Client: What is the target, and where does the binder sit?

Consultant: It is a hydroxymyristoyl-ACP dehydratase from Myxococcota, or possibly one domain of it. The binder, a nanobody, sits against a helical stretch, a strand and their adjoining loops. All structures and outcomes here are computed, so any change in binding is a prediction rather than a measurement.

Client: These are the sequences, with the nanobody numbered sequentially rather than by an antibody scheme.

Target: MSLLSFGPLALEGDRCTVEVEVPEDVDYCEGHFEGNAILPGIAQLLPMVHDPVRAAWPDLGALTDVRRLKFKDAIRPGHRLLVTLSRSGERVRFEITRGETTCSTGSLSFEGT

Starting nanobody: QVQLVESGGGLVQAGGSLRLSCAASGSISSIYLMGWYRQAPGKQRELVAAIDNVGDTFYADSVKGRFTISRDNAKNTVYLQMNSLKPGDTAVYYCNLTEFFDDPDPRYWGQGTQVTVSS

Modelled complex:
């Protein structure tokens, strides 16, 4: 279970941002080198992205697909991140950044209403 | 390049269980996400469960507590244990493998396996 710390959602129409802090004391990395903890891939990112999408746009149906996933920089314990969500119909584009560094991008697709 | 073979589907009574398997073969350079999707007749395909390279999981709300995804990295195989099955779980279940890094997404799908839950 993830213990991510979420700030308040800033929702304006089809755009939403939220700050997320990765706790220092969470063990995210099975099988990595000792002392080299990295927030693992899509399953971790889905809770980090999917939960805020649900809070921002509860009218969206079930998640049907995840596309265009890119992992550009590692996310580690103690990192402070900004999740930026942009909705277009039944699709939500996400970007996760740390300061000026892009960490992850992708797109979620949902059932139509 | 990559081939996926699903197995384990069938007909089962409501309240029963099935275990699906998906074996991946071929030239797999970066396995980052494996997952199960399902599609019932006349409905959109939906993501059911996913598992990443370190064993963290995601579940759709409709299956939480009933389905368990797991992975055997030595065999490049993902499993879906489906318990407490309901008629609404009737669908073709597809395995998916997504290699990350590229644009467009390199994605591989199995042929699907039918699960039918009778009342």

What happens with Y32F, T57Y and D105W together?

Consultant: This mutant ranks lower than the starting design, which remains the current lead. Originally, CDR1's Tyr32 has no stable contact, CDR2's Thr57 grazes target Ala43, and CDR3's Asp105 hydrogen-bonds to the backbone of target Arg68. The mutant has no reliable placement, and no single mutation can be blamed.

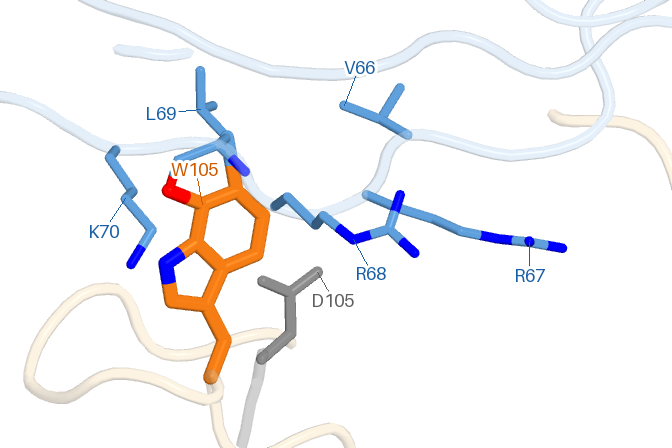
D105W beside target Val66 to Lys70, with the old side chain gray, the new one orange and target residues blue. In every panel, a dashed line is a polar contact in that particular model; a bond that most other predictions lack is treated as absent in the text.

Client: What about D52E, in CDR2?

Consultant: It is predicted to weaken binding. Asp52 rests against target Ile42 and Ala43, whereas the glutamate version cannot be positioned with confidence. The charge is unchanged, so the extra length may be the difficulty.

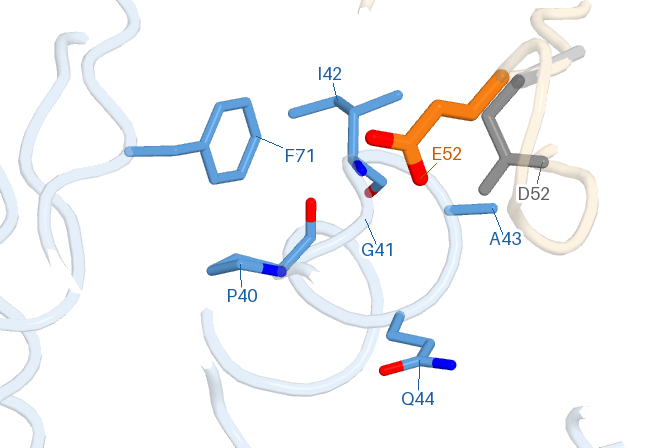
D52E beside target Pro40 to Gln44 and Phe71.

Client: And V54R, D56I and F100W?

Consultant: That combination is expected to hurt. In CDR2, Val54 brushes target Glu30 and His32, and Asp56 hydrogen-bonds to target Gln44. CDR3's Phe100 lies against target Ile42, Leu69 and Phe71. The replacements are all bulkier and might crowd the site, but with no dependable pose the cause stays open.

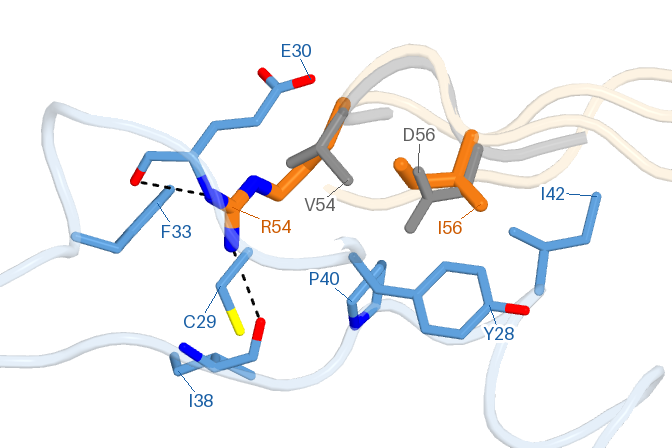
V54R and D56I with nearby target residues, including Tyr28, Glu30, Pro40 and Ile42.

Client: How does D56S fare?

Consultant: It ranks higher and becomes the current lead. Ser56 still touches target Gln44 but gives up the aspartate's hydrogen bond, while framework Glu46 gains contact with target Ala62. Perhaps a small, neutral side chain suits this spot, since burying a charge can cost more than a hydrogen bond repays.

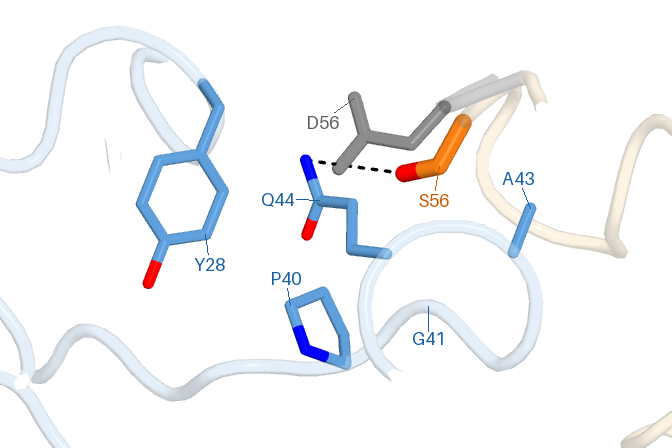
D56S near target Tyr28, Pro40, Gly41, Ala43 and Gln44.

Client: Suppose we add V54D, F101L and R107K.

Consultant: Together they are predicted to strengthen binding, and all three carry forward. In CDR3, Lys107 keeps the arginine's salt bridge to target Asp65, adds a hydrogen bond to the Val66 backbone, and no longer sits close to the like-charged Arg67. Asp54, like the valine, only skims the target, and Leu101 brushes target Lys70 where phenylalanine had no lasting contact. Relief of repulsion is a plausible reason, though the lysine's contribution is not isolated.

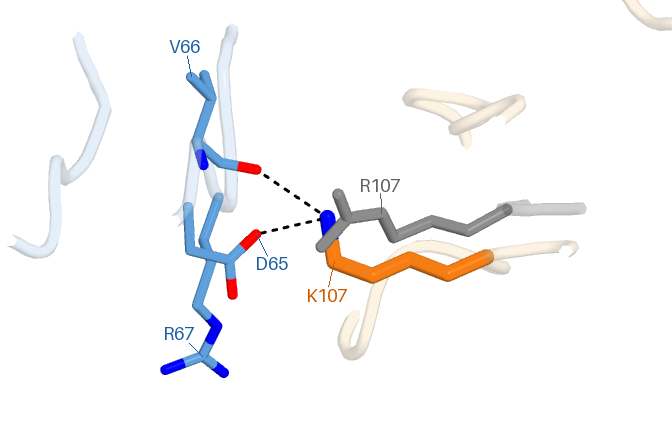
R107K beside target Asp65, Val66 and Arg67.

Client: What does L101Y do?

Consultant: The mutant ranks lower than the current lead. Leucine and tyrosine both make only glancing contact with target Lys70, so the contacts do not explain the drop.

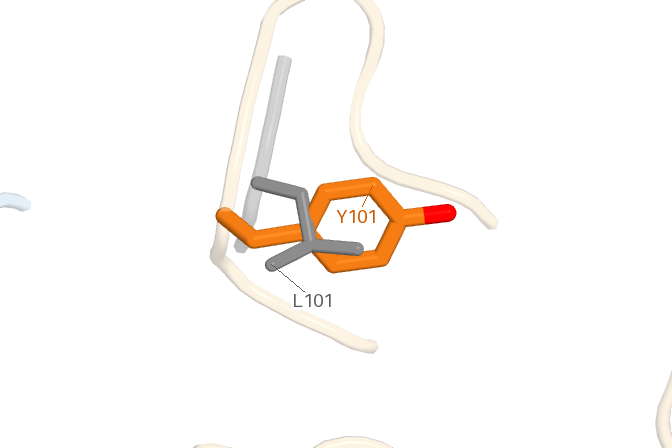
L101Y, with no target residue near enough to draw.

Client: How about D52T?

Consultant: Threonine is expected to hurt. In the current lead, Asp52 touches target Gly41 and Ile42 and hydrogen-bonds to the backbone of Ile42 and Ala43. Thr52 stays against Ile42 and Ala43 without those bonds, and the binder's Phe58 loses touch with Ala43. New hydrogen bonds from Asp54 and Asp105 to the target backbone apparently do not compensate. Taken with D52E, this suggests that both aspartate's carboxylate and its short reach matter.

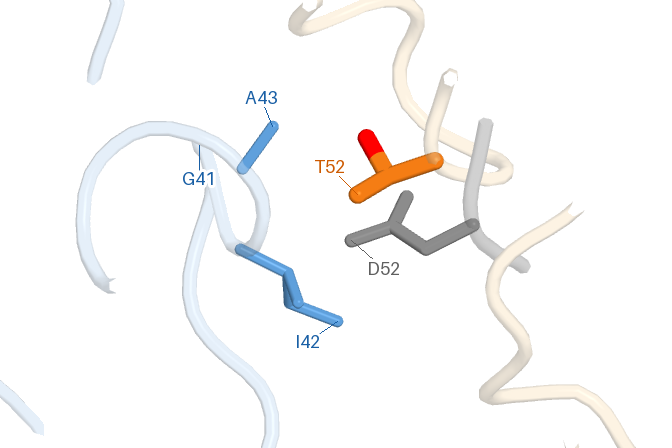
D52T beside target Gly41, Ile42 and Ala43.

Client: And F100K?

Consultant: It is predicted to weaken binding greatly. Phe100 nestles against target Ile42, Val66 and Leu69, while lysine finds no stable partner. The nanobody shifts, with Asp52 losing its Gly41 contact and Ala43 hydrogen bond, and Ser56 leaving target Gln44. A charged group probably suits this hydrophobic patch poorly.

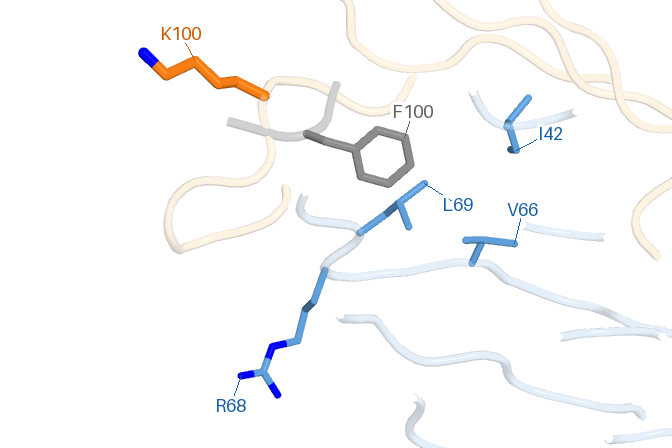
F100K with target Ile42, Val66, Arg68 and Leu69.

Client: What of F100N?

Consultant: This also ranks far lower, and no trustworthy pose emerges. Asparagine is neutral but small and polar, so it presumably cannot cover target Ile42, Val66 and Leu69 as the ring does. Both results point to a need for nonpolar bulk.

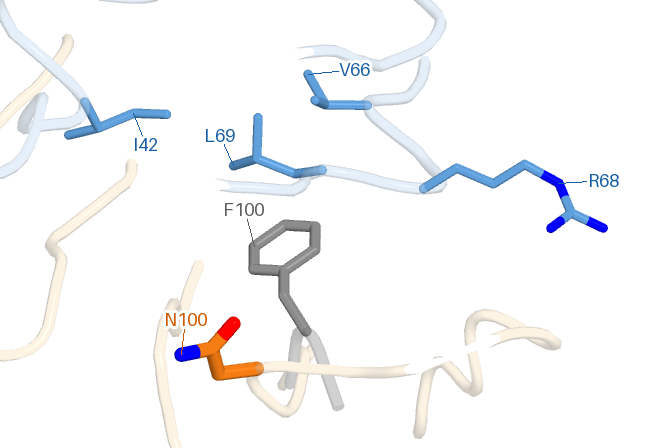
F100N with target Ile42, Val66, Arg68 and Leu69.

Client: What happens with Y32G, A50G and D105L?

Consultant: They are expected to hurt badly. In the current lead, Tyr32 and CDR2's Ala50 lightly touch target Ile42 and Ala43, respectively, and Asp105 bonds to the Arg68 backbone. Leucine's side chain cannot hydrogen-bond, and glycines may loosen the loops, but the mutant's placement is too uncertain to separate these effects.

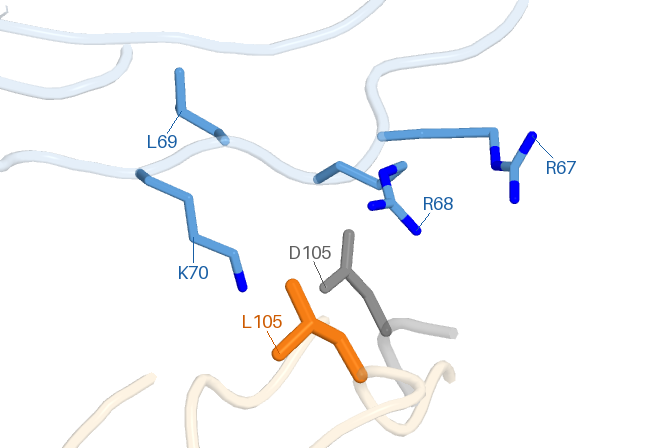
D105L laid onto the current lead's pose, beside target Arg67 to Lys70.

Client: And L33D, in CDR1?

Consultant: Predicted binding is much weaker. Leu33 leans on target Ile42, and the aspartate mutant has no convincing pose. Putting a carboxylate beside that hydrophobic side chain is probably costly.

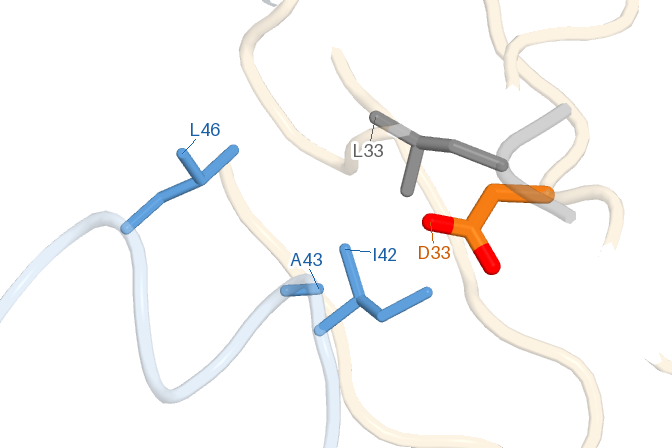
L33D laid onto the current lead's pose, near target Ile42, Ala43 and Leu46.

Client: How does P106D come out?

Consultant: It ranks higher, giving a new current lead. Neither proline nor aspartate at this CDR3 position keeps contact with the target, so contacts offer no explanation. Altered loop flexibility or attraction to the target's Arg67, Arg68 and Lys70 is possible, but speculative.

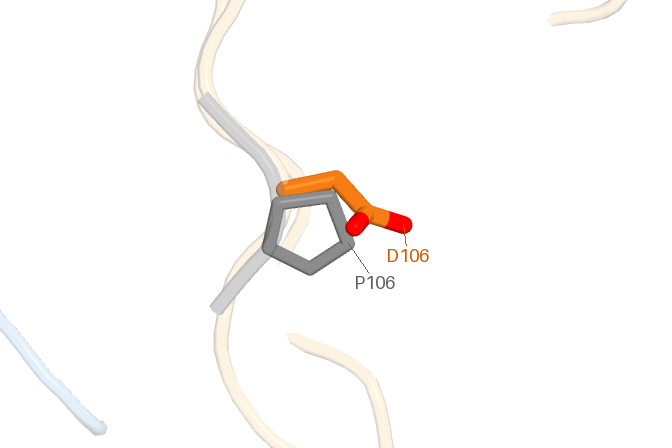
P106D, with no target residue within drawing range.

Client: What about Y32S, F58D and K107R?

Consultant: This mutant ranks far lower and cannot be placed reliably. It swaps a broad CDR2 contact, Phe58 against target Leu46, Pro47, His50 and Leu63, for a small charged residue. It also replaces Tyr32, which grazes target Ile42, and Lys107, which holds target Asp65 and the Val66 backbone. Losing Phe58 is a chemically plausible cause, but it is not tested alone.

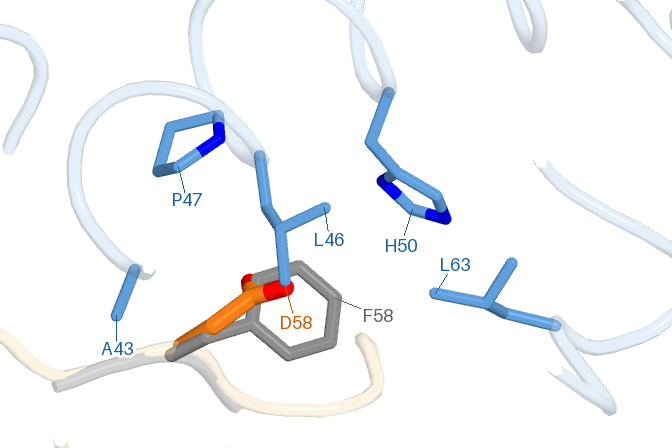
F58D laid onto the current lead's pose, with target Ala43, Leu46, Pro47, His50 and Leu63.

Client: And L33F, N53Y and L101P?

Consultant: The set is predicted to weaken binding sharply. Phe33 presses on target Ile42, where leucine now only brushes Ala43 and Leu46. CDR2's Tyr53 reaches target His32, where asparagine grazed Ile42. However, Leu101's backbone hydrogen bond to target Lys70 disappears, and Phe100 loses target Val66. Proline lacks a backbone NH and restricts the loop, which could explain those losses, though the aromatics may share responsibility.

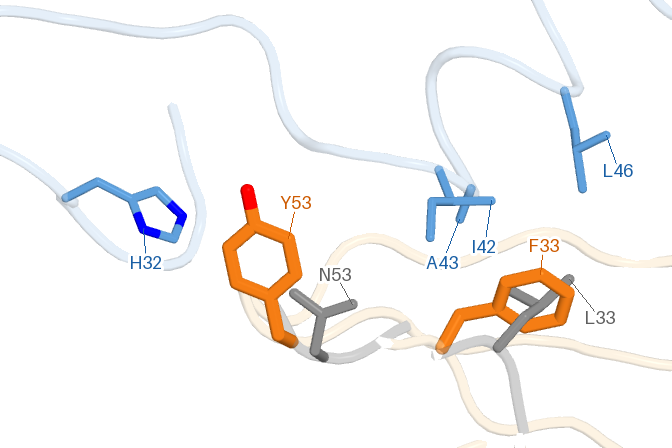
L33F and N53Y with target His32, Ile42, Ala43 and Leu46.

Client: What does D105E do?

Consultant: It is expected to hurt. Glu105 keeps the hydrogen bond to the target's Arg68 backbone and adds contact with Arg67, while the binder's Asp103 gains contact with Lys70. These contacts do not account for the result, although a longer side chain may cost more to hold still.

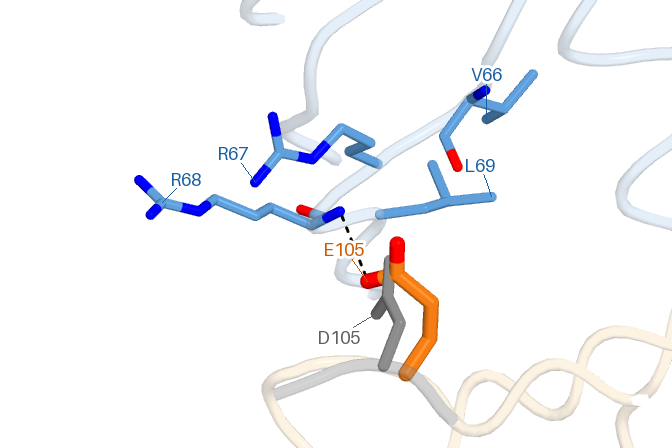
D105E beside target Val66 to Leu69.

Client: And Y32E?

Consultant: It ranks far lower. Tyr32 only skims target Ile42, and glutamate loses even that. Asp52 also parts from target Gly41, and Ser56 from target Gln44, so the tyrosine may help support the neighbouring loop. Every mutant that replaces it ranks lower, though only this one isolates the position.

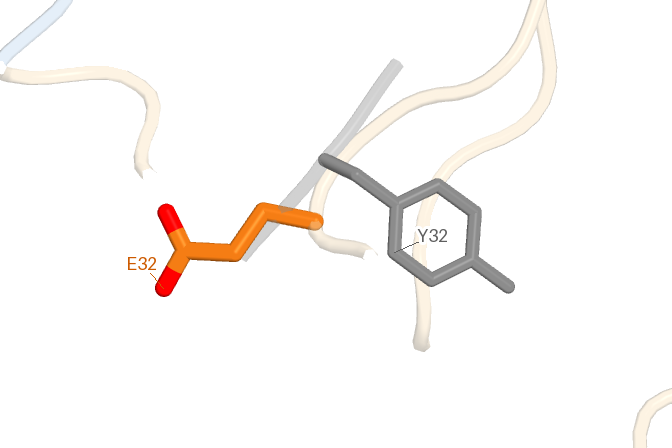
Y32E, with no target residue close enough to show.

Client: Which design is best overall?

Consultant: The one carrying V54D, D56S, F101L, P106D and R107K. It ranks far higher than the starting design, and its predicted interface is moderately confident.

Final nanobody: QVQLVESGGGLVQAGGSLRLSCAASGSISSIYLMGWYRQAPGKQRELVAAIDNDGSTFYADSVKGRFTISRDNAKNTVYLQMNSLKPGDTAVYYCNLTEFLDDPDDKYWGQGTQVTVSS

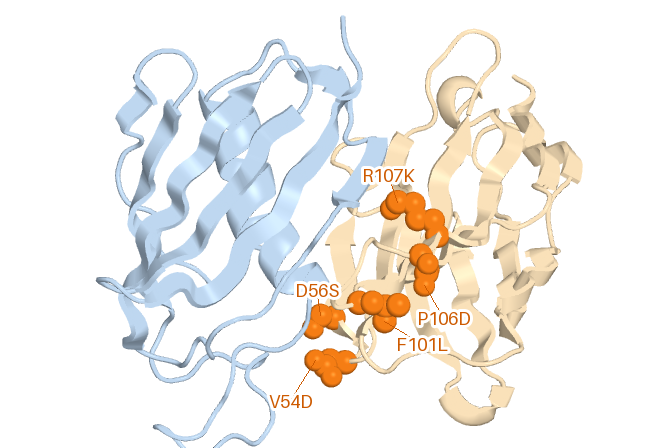
The whole final complex, with the target pale blue, the binder pale orange and side chains that differ from the start as orange spheres.

Client: So what does this target want from a binder?

Consultant: The predictions favor nonpolar side chains on its hydrophobic patches: Phe100 against target Ile42, Val66 and Leu69, Leu33 nearby and, on less direct evidence, Phe58 against target Leu46, Pro47, His50 and Leu63.

They also favor hydrogen bonds to the target's backbone. Asp52 engages Ile42 and Ala43, Asp105 engages Arg68, and framework Leu47 pairs backbone to backbone with Leu63. Lys107, which arrives with other mutations, reaches the Val66 backbone and forms a salt bridge with target Asp65. Elsewhere, the preferences are a small, neutral Ser56 beside target Gln44, Leu101 with its backbone bonded to target Lys70, and Tyr32 and Asp106 despite their slight or absent contact.

They disfavor lysine or asparagine at binder position 100, acids at 32 or 33, tyrosine at 101, threonine at 52, and lengthening Asp52 or Asp105 to glutamate, even where that adds contacts.